# Shaping a minibinder for a Streptomyces HNH protein

A tyrosine in one of the target's loops offers its aromatic ring to the binder, whose first and third helices both lean against it. The target is an HNH endonuclease signature motif containing protein from Streptomyces, and the binder is a 63-residue minibinder with three helices and a tail.

Target sequence: MERWQQHLSPQPDGCIHWTGCTEPYGYGAFSQGGKQRPAHRVAYEMFVGPIPDGAHIDHVCHNRDLTCQGGNTCMHRRCVNPEHLEPVTILENLRRSPLVPYGAPPREACPQGHALTEDNTYIHPSDGTRKCRKCIRDRHRAAYAPKPPKPPRDTCHRGHPLSGENVYHHAGRRACRECRRINARERYWRSRQ

Starting binder: GLSPNEKAKKYYNKLAKAKSKEEALDILEEMMKESADIEEDELVYNEIKDLFRRNKDHRFFFF

Modelled complex:
Amino acid sequence: MERWQQHLSPQPDGCIHWTGCTEPYGYGAFSQGGKQRPAHRVAYEMFVGPIPDGAHIDHVCHNRDLTCQGGNTCMHRRCVNPEHLEPVTILENLRRSPLVPYGAPPREACPQGHALTEDNTYIHPSDGTRKCRKCIRDRHRAAYAPKPPKPPRDTCHRGHPLSGENVYHHAGRRACRECRRINARERYWRSRQ
Amino acid sequence: GLSPNEKAKKYYNKLAKAKSKEEALDILEEMMKESADIEEDELVYNEIKDLFRRNKDHRFFFF
């Protein structure tokens, strides 16, 4: 309990943000019985009750905030307020979702505000997602722009320090232990099929 | 196998083409059969919801 309580940051909107460790997708992590567990699942079990088989714990605060774009930086993912947590199955969650008629108009703009006209929309051939050509060109231009000389690198490409306990040697080069952990977790999820 | 983000994009695109809620439910059942891990399914499904939101695709509005 004391280890739990020191990681709580109440917010004006009623959320309680987890300030402890997070996993790579932005959810809080709490070590319990020698195992890392999702903090929001621990919060539900601790203050509400057992989680039904096959249920995940949904963040109703995320669902209510229609301005939130979600993703790994979404702070709702770190909310551990039991009043903001609801056990649902994925199928039940979709059943509650309103379905608009097939053929509804496509979105008019990308997340950066660029119009998704026919000449600005790229359909990625591998997954069919709609992409903004302007955003693609901007990222491509930035990647090829001449850059000032960089100082010697003290961090990996994700920004983790290449020093202390985080550095190890692989194939004669310094490598980032945190990146290895992230990559290994992603490979683990892929291999569970 | 696919990473959670890659899996989310795959199933987002399938869901975006679904013609009925019943078809969408079948697609999600297919997704969950590929994994025996509720925590992975949760990650994938939450990213799918975020993809619908980021693309302002109002065919499904998740609560």
């Amino acid at each position: 309990m004391e280890r739990w309580q020191q990681h709580l940051s109440p917010q004006p909107d009623g959320c309680i943000h987890w300030t402890g460790c997070t996993e790579p997708y932005g959810y809080g992590a709490f070590s319990q019985g020698g195992k890392q567990r999702p903090a929001h699942r621990v919060a539900y079990e601790m203050f509400v009750g057992p989680i039904p088989d096959g249920a995940h714990i949904d963040h109703v605060c995320h669902n209510r905030d229609l301005t939130c774009q979600g993703g790994n930086t979404c702070m709702h993912r770190r909310c551990v307020n039991p009043e903001h947590l609801e056990p649902v199955t994925i199928l039940e969650n979709l059943r509650r979702s309103p379905l608009v008629p097939y053929g509804a108009p496509p979105r008019e703009a990308c997340p950066q505000g660029h119009a998704l006209t026919e000449d600005n929309t790229y359909i990625h051939p591998s997954d069919g997602t709609r992409k903004c050509r302007k955003c693609i060109r901007d990222r491509h231009r930035a990647a090829y722009a001449p850059k000032p000389p960089k100082p010697p690198r003290d961090t990996c490409h994700r920004g983790h320090p290449l020093s202390g306990e985080n550095v190890y040697h692989h194939a004669g080069r310094r490598a980032c232990r945190e990146c290895r952990r992230i990559n290994a977790r992603e490979r683990y999820w892929r291999s569970r099929q | 196998g696919l990473s959670p983000n890659e899996k989310a994009k795959k199933y987002y695109n399938k869901l975006a083409k679904a013609k009925s809620k019943e078809e969408a439910l079948d697609i999600l059942e297919e997704m969950m059969k590929e994994s025996a891990d509720i925590e992975e399914d949760e990650l994938v499904y939450n990213e799918i919801k975020d993809l619908f939101r980021r693309n302002k695709d109002h065919r499904f509005f998740f609560f």

All structures and all gains or losses in binding described here are computed, and none has been checked by experiment. Each design changes the binder, building on the best design so far.

## 1. Phe62Ser

Phe62, in the binder's tail, rests against target Leu94. Is Phe62Ser a neutral change as far as binding goes?

No, it is predicted to be detrimental, and the starting design stays. The variant cannot be placed reliably on the target, so its contacts are unknown. A small, polar serine probably cannot cover a hydrophobic surface as the ring does.

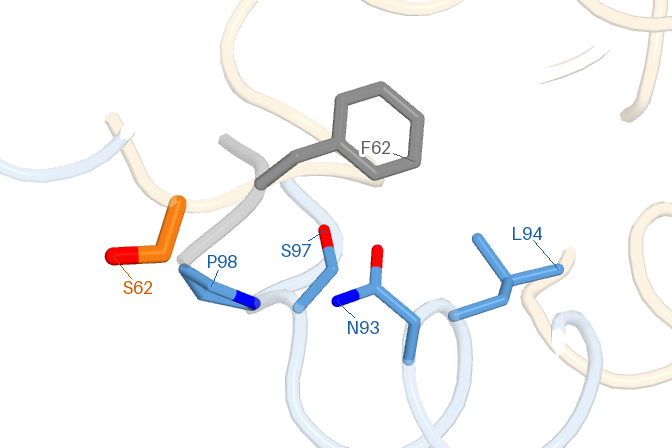
Phe62Ser laid onto the earlier design's pose, with the old side chain gray, the new one orange, and target Asn93, Leu94, Ser97 and Pro98 blue. Here and below, any dashes link polar atoms that lie close in one sampled model; some don't hold up in repeat predictions, and the text doesn't count them.

## 2. Asn5Tyr and Asp41Gln

Binder Asn5, in helix 1, lies against target Tyr25, while binder Asp41, in helix 3, grazes target Ile90. Would Asn5Tyr with Asp41Gln be a gain or a loss for binding?

A predicted gain, and both changes are kept. The binder repositions, with Tyr5 lying against target Tyr25 and hydrogen bonding to it through the backbone. Binder Glu47 also reaches that ring, Gln41 stays marginal, and Tyr45 loses its bond to target Leu94's backbone. Better enclosure of the target tyrosine may explain the gain, though neither change is tested alone.

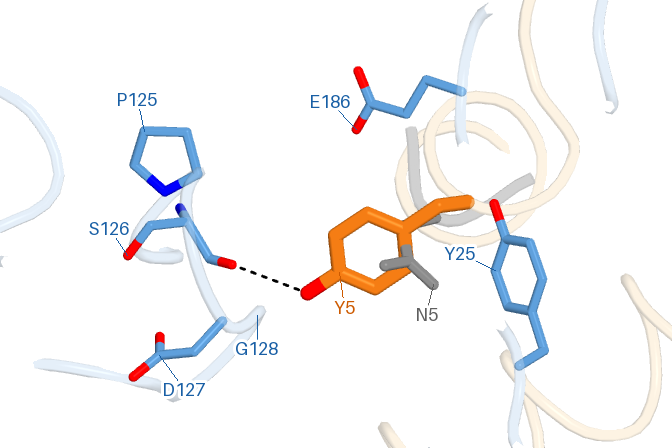
Asn5Tyr with target Tyr25, Pro125, Asp127 and Glu186.

## 3. Met32Gln

Met32, in the binder's second helix, sits against target Ile90 and Leu91. Hypothetically, would Met32Gln make this binder worse at binding the target or better?

Better, by prediction, and Gln32 is carried forward. The polar glutamine only brushes the same hydrophobic residues, so the contacts do not explain the improvement.

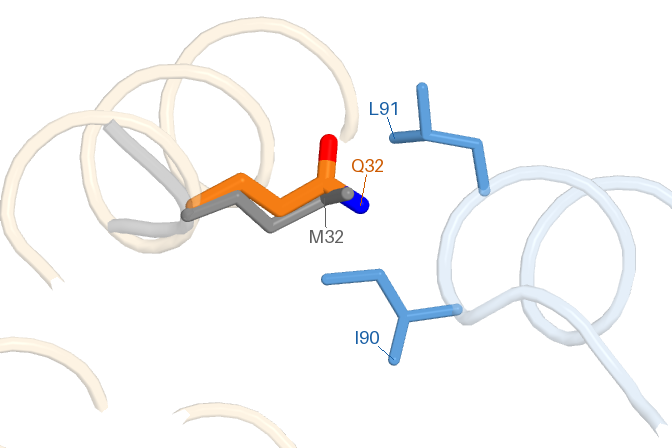
Met32Gln beside target Ile90 and Leu91.

## 4. Gln32Met and Leu43Ile

Binder Gln32 skims target Ile90 and Leu91, and binder Leu43, in helix 3, meets target Tyr25 and Tyr27. What consequence do Gln32Met and Leu43Ile have for binding?

Essentially none is predicted, and neither is adopted. Methionine restores the closer hydrophobic contact and isoleucine still meets the tyrosines, but the binder loses contact elsewhere, at target Ala55, His56 and Tyr102. These effects may offset one another.

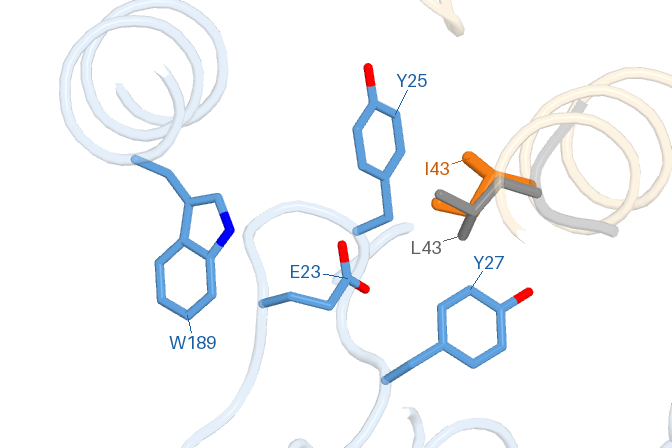
Leu43Ile among target Glu23, Tyr25, Tyr27 and Trp189.

## 5. Leu43Ile, Glu47Leu and Lys56Arg

Binder Leu43 touches target Tyr25 and Tyr27. One turn along, Glu47 touches target Tyr25 and forms a salt bridge with target Arg77, while Lys56 in the binder's tail has no steady partner. Is combining Leu43Ile, Glu47Leu and Lys56Arg neutral for binding?

No, it is computed to be detrimental and is dropped. Leu47 still meets target Tyr25 but cannot form the salt bridge, Ile43 loses target Tyr27, and Arg56 remains unengaged. Binder Tyr5 also lets go of target Tyr25. The missing charge is a plausible cause, though it is not isolated.

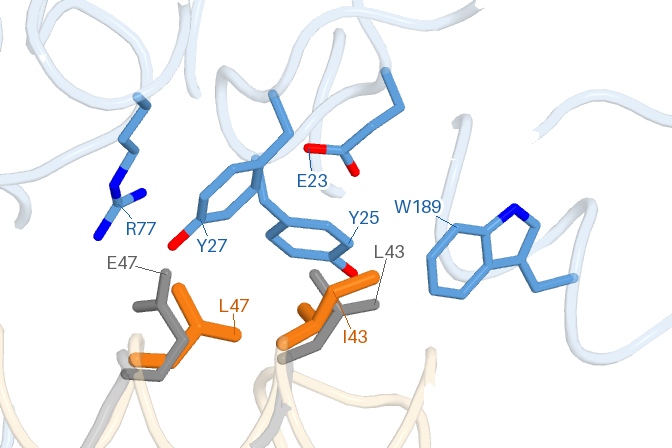
Leu43Ile and Glu47Leu with target Tyr25, Tyr27 and Arg77.

## 6. Lys21Ser and Lys49His

In the binder's second helix, Lys21 touches target Leu94 and hydrogen bonds to the target backbone at Arg95 and Ser97. In its third, Lys49 pairs with target Asp58 and bonds to target Asn63. Would Lys21Ser with Lys49His be a gain or a loss?

A large predicted loss, so both lysines stay. The binder moves, and the replacements make only glancing contacts. They probably lack the reach and positive charge those interactions need, and a new salt bridge from binder Glu39 to target Arg37 does not compensate.

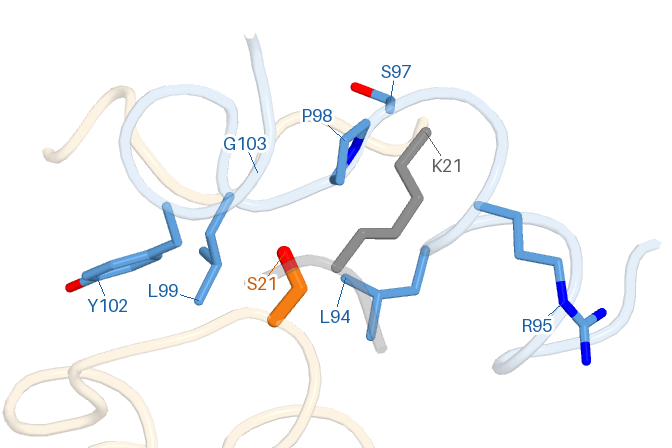
Lys21Ser near target Leu94, Arg95, Ser97 and Tyr102.

## 7. Ser3Asp and Ala36Phe

In the binder's loops, Ser3 rests on target Glu186 and Ala36 just reaches target Gln193. Would Ser3Asp with Ala36Phe make binding worse or better?

Far worse, as modelled, and both are discarded. Asp3 merely grazes target Tyr25, and Phe36 finds no lasting partner. Binder Gly1 loses its bond to target Arg190, and binder Glu47 leaves target Tyr25. Repulsion between the new aspartate and target Glu186 may contribute.

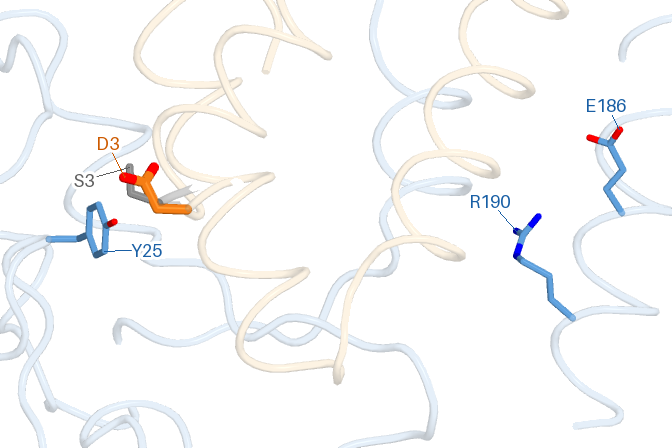
Ser3Asp with target Tyr25, Glu186 and Arg190.

## 8. Pro4Met and Tyr5Asp

Binder Pro4 sits against target Tyr25 and Trp189. Its helix 1 neighbour Tyr5 touches target Tyr25 and Arg158, with a backbone bond to the former. What consequence do Pro4Met and Tyr5Asp have for binding?

Binding is expected to weaken, so neither is kept. Met4 retains target Tyr25 but loses the tryptophan, and Asp5 hardly engages at all. Trading a broad ring for a short acid probably leaves the target tyrosine poorly covered, although removing proline could matter too.

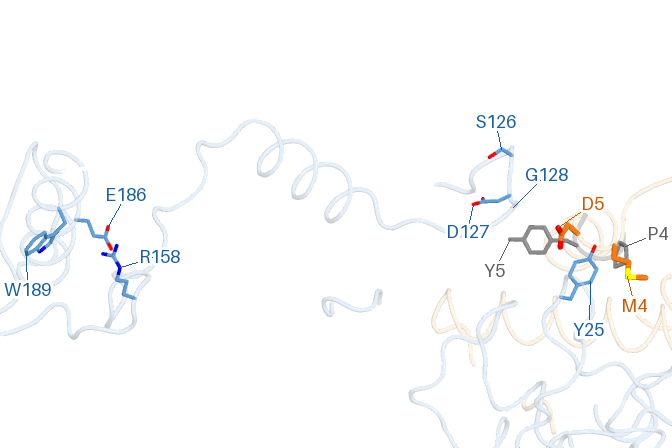
Pro4Met and Tyr5Asp with target Tyr25, Arg158 and Trp189.

## 9. Tyr12Phe and Glu47Asp

Binder Tyr12, in helix 1, brushes target Gly128, and binder Glu47 spans target Tyr25 and Arg77. Is Tyr12Phe with Glu47Asp neutral as far as binding goes?

No, it is predicted to be strongly detrimental and is set aside. Phe12 meets target Ile123, and Asp47 forms salt bridges with target Arg77 and Arg185. However, binder positions 5 and 47 both lose target Tyr25, which suggests that extra charge pairing cannot replace contact with that ring.

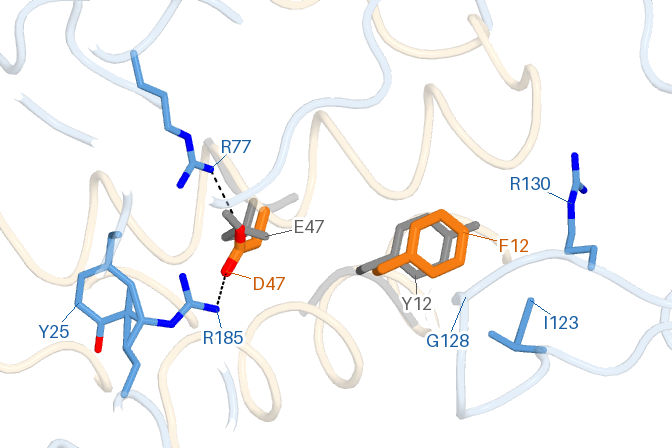
Tyr12Phe and Glu47Asp with target Tyr25, Arg77, Ile123 and Arg185.

## 10. Leu43Ile and His58Tyr

Binder Leu43 lies against target Tyr25 and Tyr27, while His58 in the binder's tail skims target Leu99. Would Leu43Ile with His58Tyr be a gain or a loss?

A computed gain, making this the best design so far. Ile43 keeps the tyrosine contacts, and Tyr58 settles against target Pro101 and Arg107, though binder Leu28 leaves target Ile90. Aromatic rings suit the flat surfaces of proline and arginine, so the tail may supply the benefit, but neither change is tested alone.

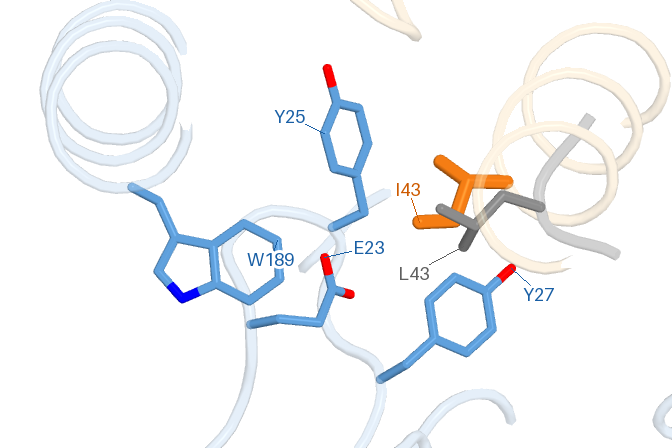
Leu43Ile beside target Glu23, Tyr25, Tyr27 and Trp189.

## 11. Lys17Ala and Phe62Glu

Binder Lys17, in helix 1, has no consistent target contact, and binder Phe62 now rests on target Pro101. Hypothetically, would Lys17Ala with Phe62Glu make binding worse or better?

Worse, by prediction, and neither is retained. The new residues find no steady partners, the binder shifts, and its Arg54 loses contact with target Arg158. Together with the earlier serine, this suggests that position 62 prefers a hydrophobic ring to a polar group.

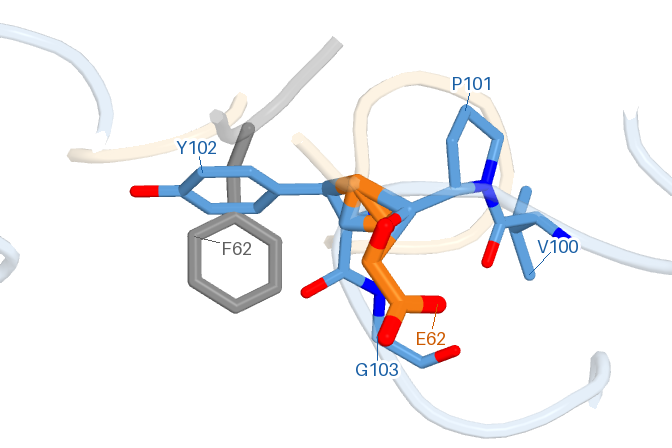
Phe62Glu, with the old binder laid onto the new pose, near target Val100, Pro101 and Tyr102.

## 12. Glu42Phe, Glu47Trp and Arg53Trp

On the binder's third helix, Glu42 bonds to target His40 and the Ile57 backbone, pairs with target Arg41 and touches target His56. Binder Glu47 engages target Tyr25 and Arg77, and binder Arg53 bonds to the target backbone at His62, Asp65 and Cys68. What do Glu42Phe, Glu47Trp and Arg53Trp do to binding?

Predicted binding becomes much weaker, and all are rejected. No dependable arrangement of the complex emerges. Bulky aromatics probably crowd these sites while removing their salt bridges and hydrogen bonds.

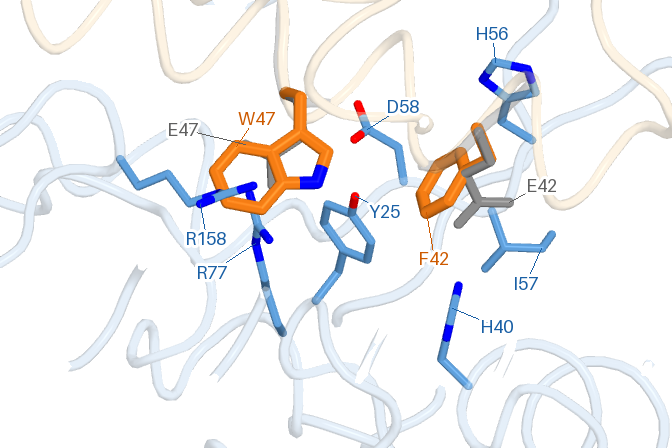
Glu42Phe and Glu47Trp laid onto the earlier design's pose, with target Tyr25, His40, His56 and Arg77.

## 13. Glu39Asp, Tyr45Ala and Arg59Thr

In the binder's third helix, Glu39 touches target Pro38, and Tyr45 lies against target His56 and Ile90. In its tail, Arg59 skims target Leu99 through Pro101. Is combining Glu39Asp, Tyr45Ala and Arg59Thr neutral for binding?

No, it is modelled as beneficial, and all are carried forward. Asp39 keeps the proline contact and adds a salt bridge to target Arg41, Ala45 still meets target Ile90, and Thr59 grazes target Lys131. As the binder resettles, its Leu28 gains target Ile90 and Leu91, and its Lys21 trades target Leu94 and Ser97 for Asp127. The new salt bridge and the room freed by alanine may both help.

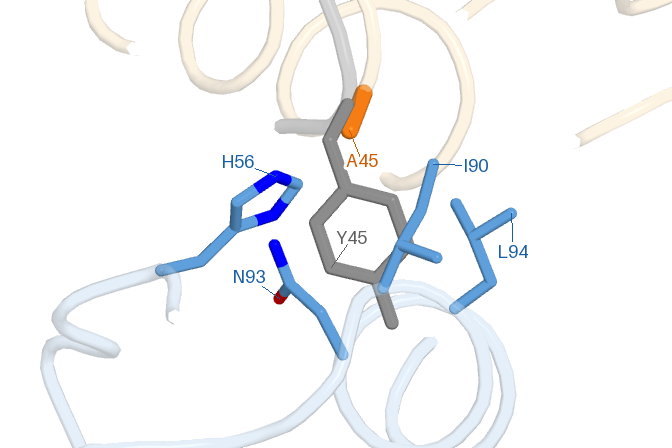
Tyr45Ala with target His56, Ile90, Asn93 and Leu94.

## 14. Glu47Asp

Binder Glu47 still touches target Tyr25 while pairing with target Arg77. Would Glu47Asp alone be a gain or a loss?

A predicted loss, so glutamate stays. Aspartate keeps the salt bridge but leaves the tyrosine, and the binder moves, detaching its Tyr5 from target Tyr25 and His157. Since the charge is unchanged, glutamate's extra methylene probably lets it serve the arginine and the ring at once.

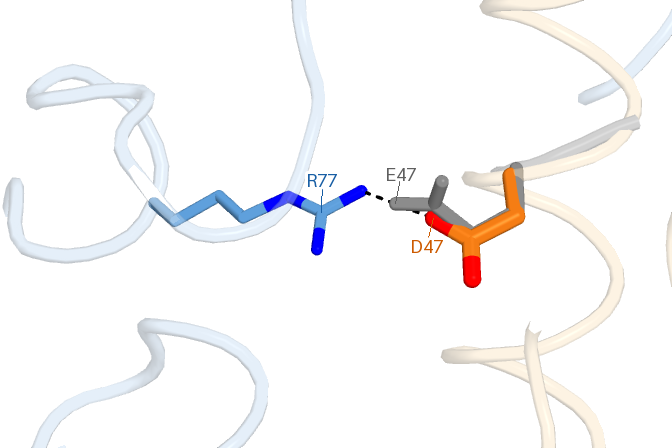
Glu47Asp and target Arg77, with the old binder laid onto the new pose.

## 15. Lys21Leu and Phe63Lys

Binder Lys21 now touches target Asp127 and lies near the like charge of target Arg95, to which the backbone of the binder's terminal Phe63 bonds. Would Lys21Leu with Phe63Lys make binding worse or better?

Neither, to judge by the prediction, and the best design so far stands. Leu21 meets target Leu91, and Lys63 preserves the backbone bond, which needs no particular side chain. Binder Lys49 gains a bond to the target backbone while Arg53 and Arg54 lose such bonds, so the effects may cancel.

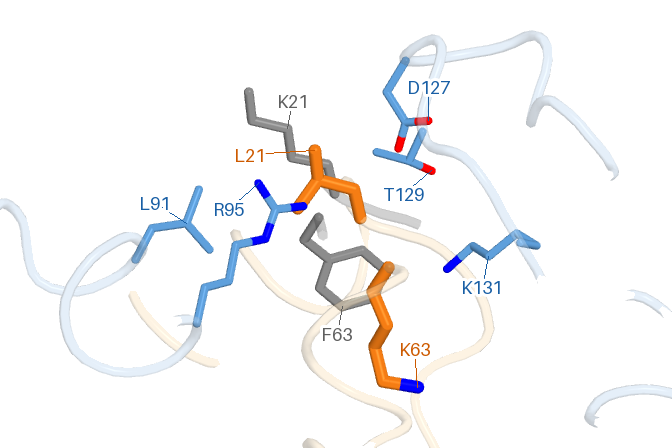
Lys21Leu and Phe63Lys with target Leu91, Arg95 and Asp127.

## 16. Lys19Arg and Ile48Gly

Binder Lys19, in a loop, bonds through its backbone to target His124, and binder Ile48, in helix 3, presses on target Leu94. What consequence do Lys19Arg and Ile48Gly have for binding?

Binding is computed to become far weaker, and neither is kept. The variant's placement is too uncertain to show contacts. Glycine is the likelier cause, since it removes a hydrophobic side chain and tends to destabilize helices, but arginine's part is not tested separately.

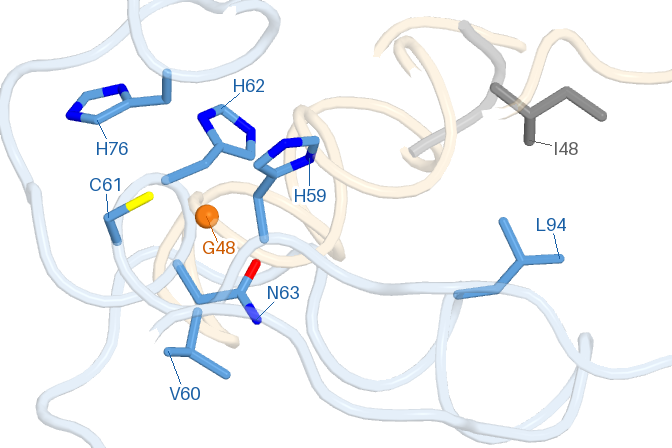
Ile48Gly laid onto the earlier design's pose, with target His62, Asn63 and Leu94.

## Which design comes out best?

Design 13 does, with far better predicted binding than the start and a confidently modelled interface. It carries Asn5Tyr, Met32Gln, Glu39Asp, Asp41Gln, Leu43Ile, Tyr45Ala, His58Tyr and Arg59Thr.

Final binder: GLSPYEKAKKYYNKLAKAKSKEEALDILEEMQKESADIDEQEIVANEIKDLFRRNKDYTFFFF

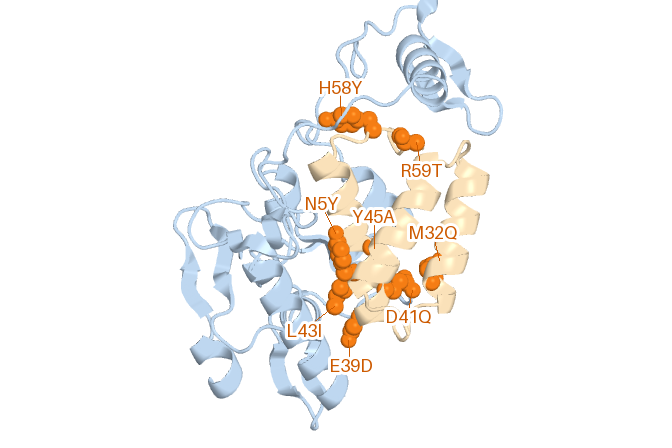
The whole final complex, with the target pale blue, the binder pale orange and side chains that differ from the start as orange spheres.

## What does this target want from a binder?

The predictions favor surrounding target Tyr25 with binder Pro4, an aromatic Tyr5, leucine or isoleucine at 43, and Glu47, whose length appears to matter even when charge is preserved.

They also favor a charged third helix. Binder Asp39 and Glu42 pair with target Arg41, binder Glu47 and Asp50 with target Arg77, and binder Lys49 with target Asp58, while binder Arg53 bonds to the target backbone. Target Ile90, Leu91 and Leu94 suit hydrophobic partners such as binder Leu25, Leu28, Ile48 and Phe60, although glutamine is favored at 32 and alanine suffices at 45. In the tail, the preferred design has rings at 58 and 62.

The predictions argue against polar residues at binder position 62 and against shortening Glu47. Less certainly, because the changes come in groups, they warn against acids at 3 and 5, histidine at 49, glycine at 48, and bulky aromatics in place of the third helix's charged residues.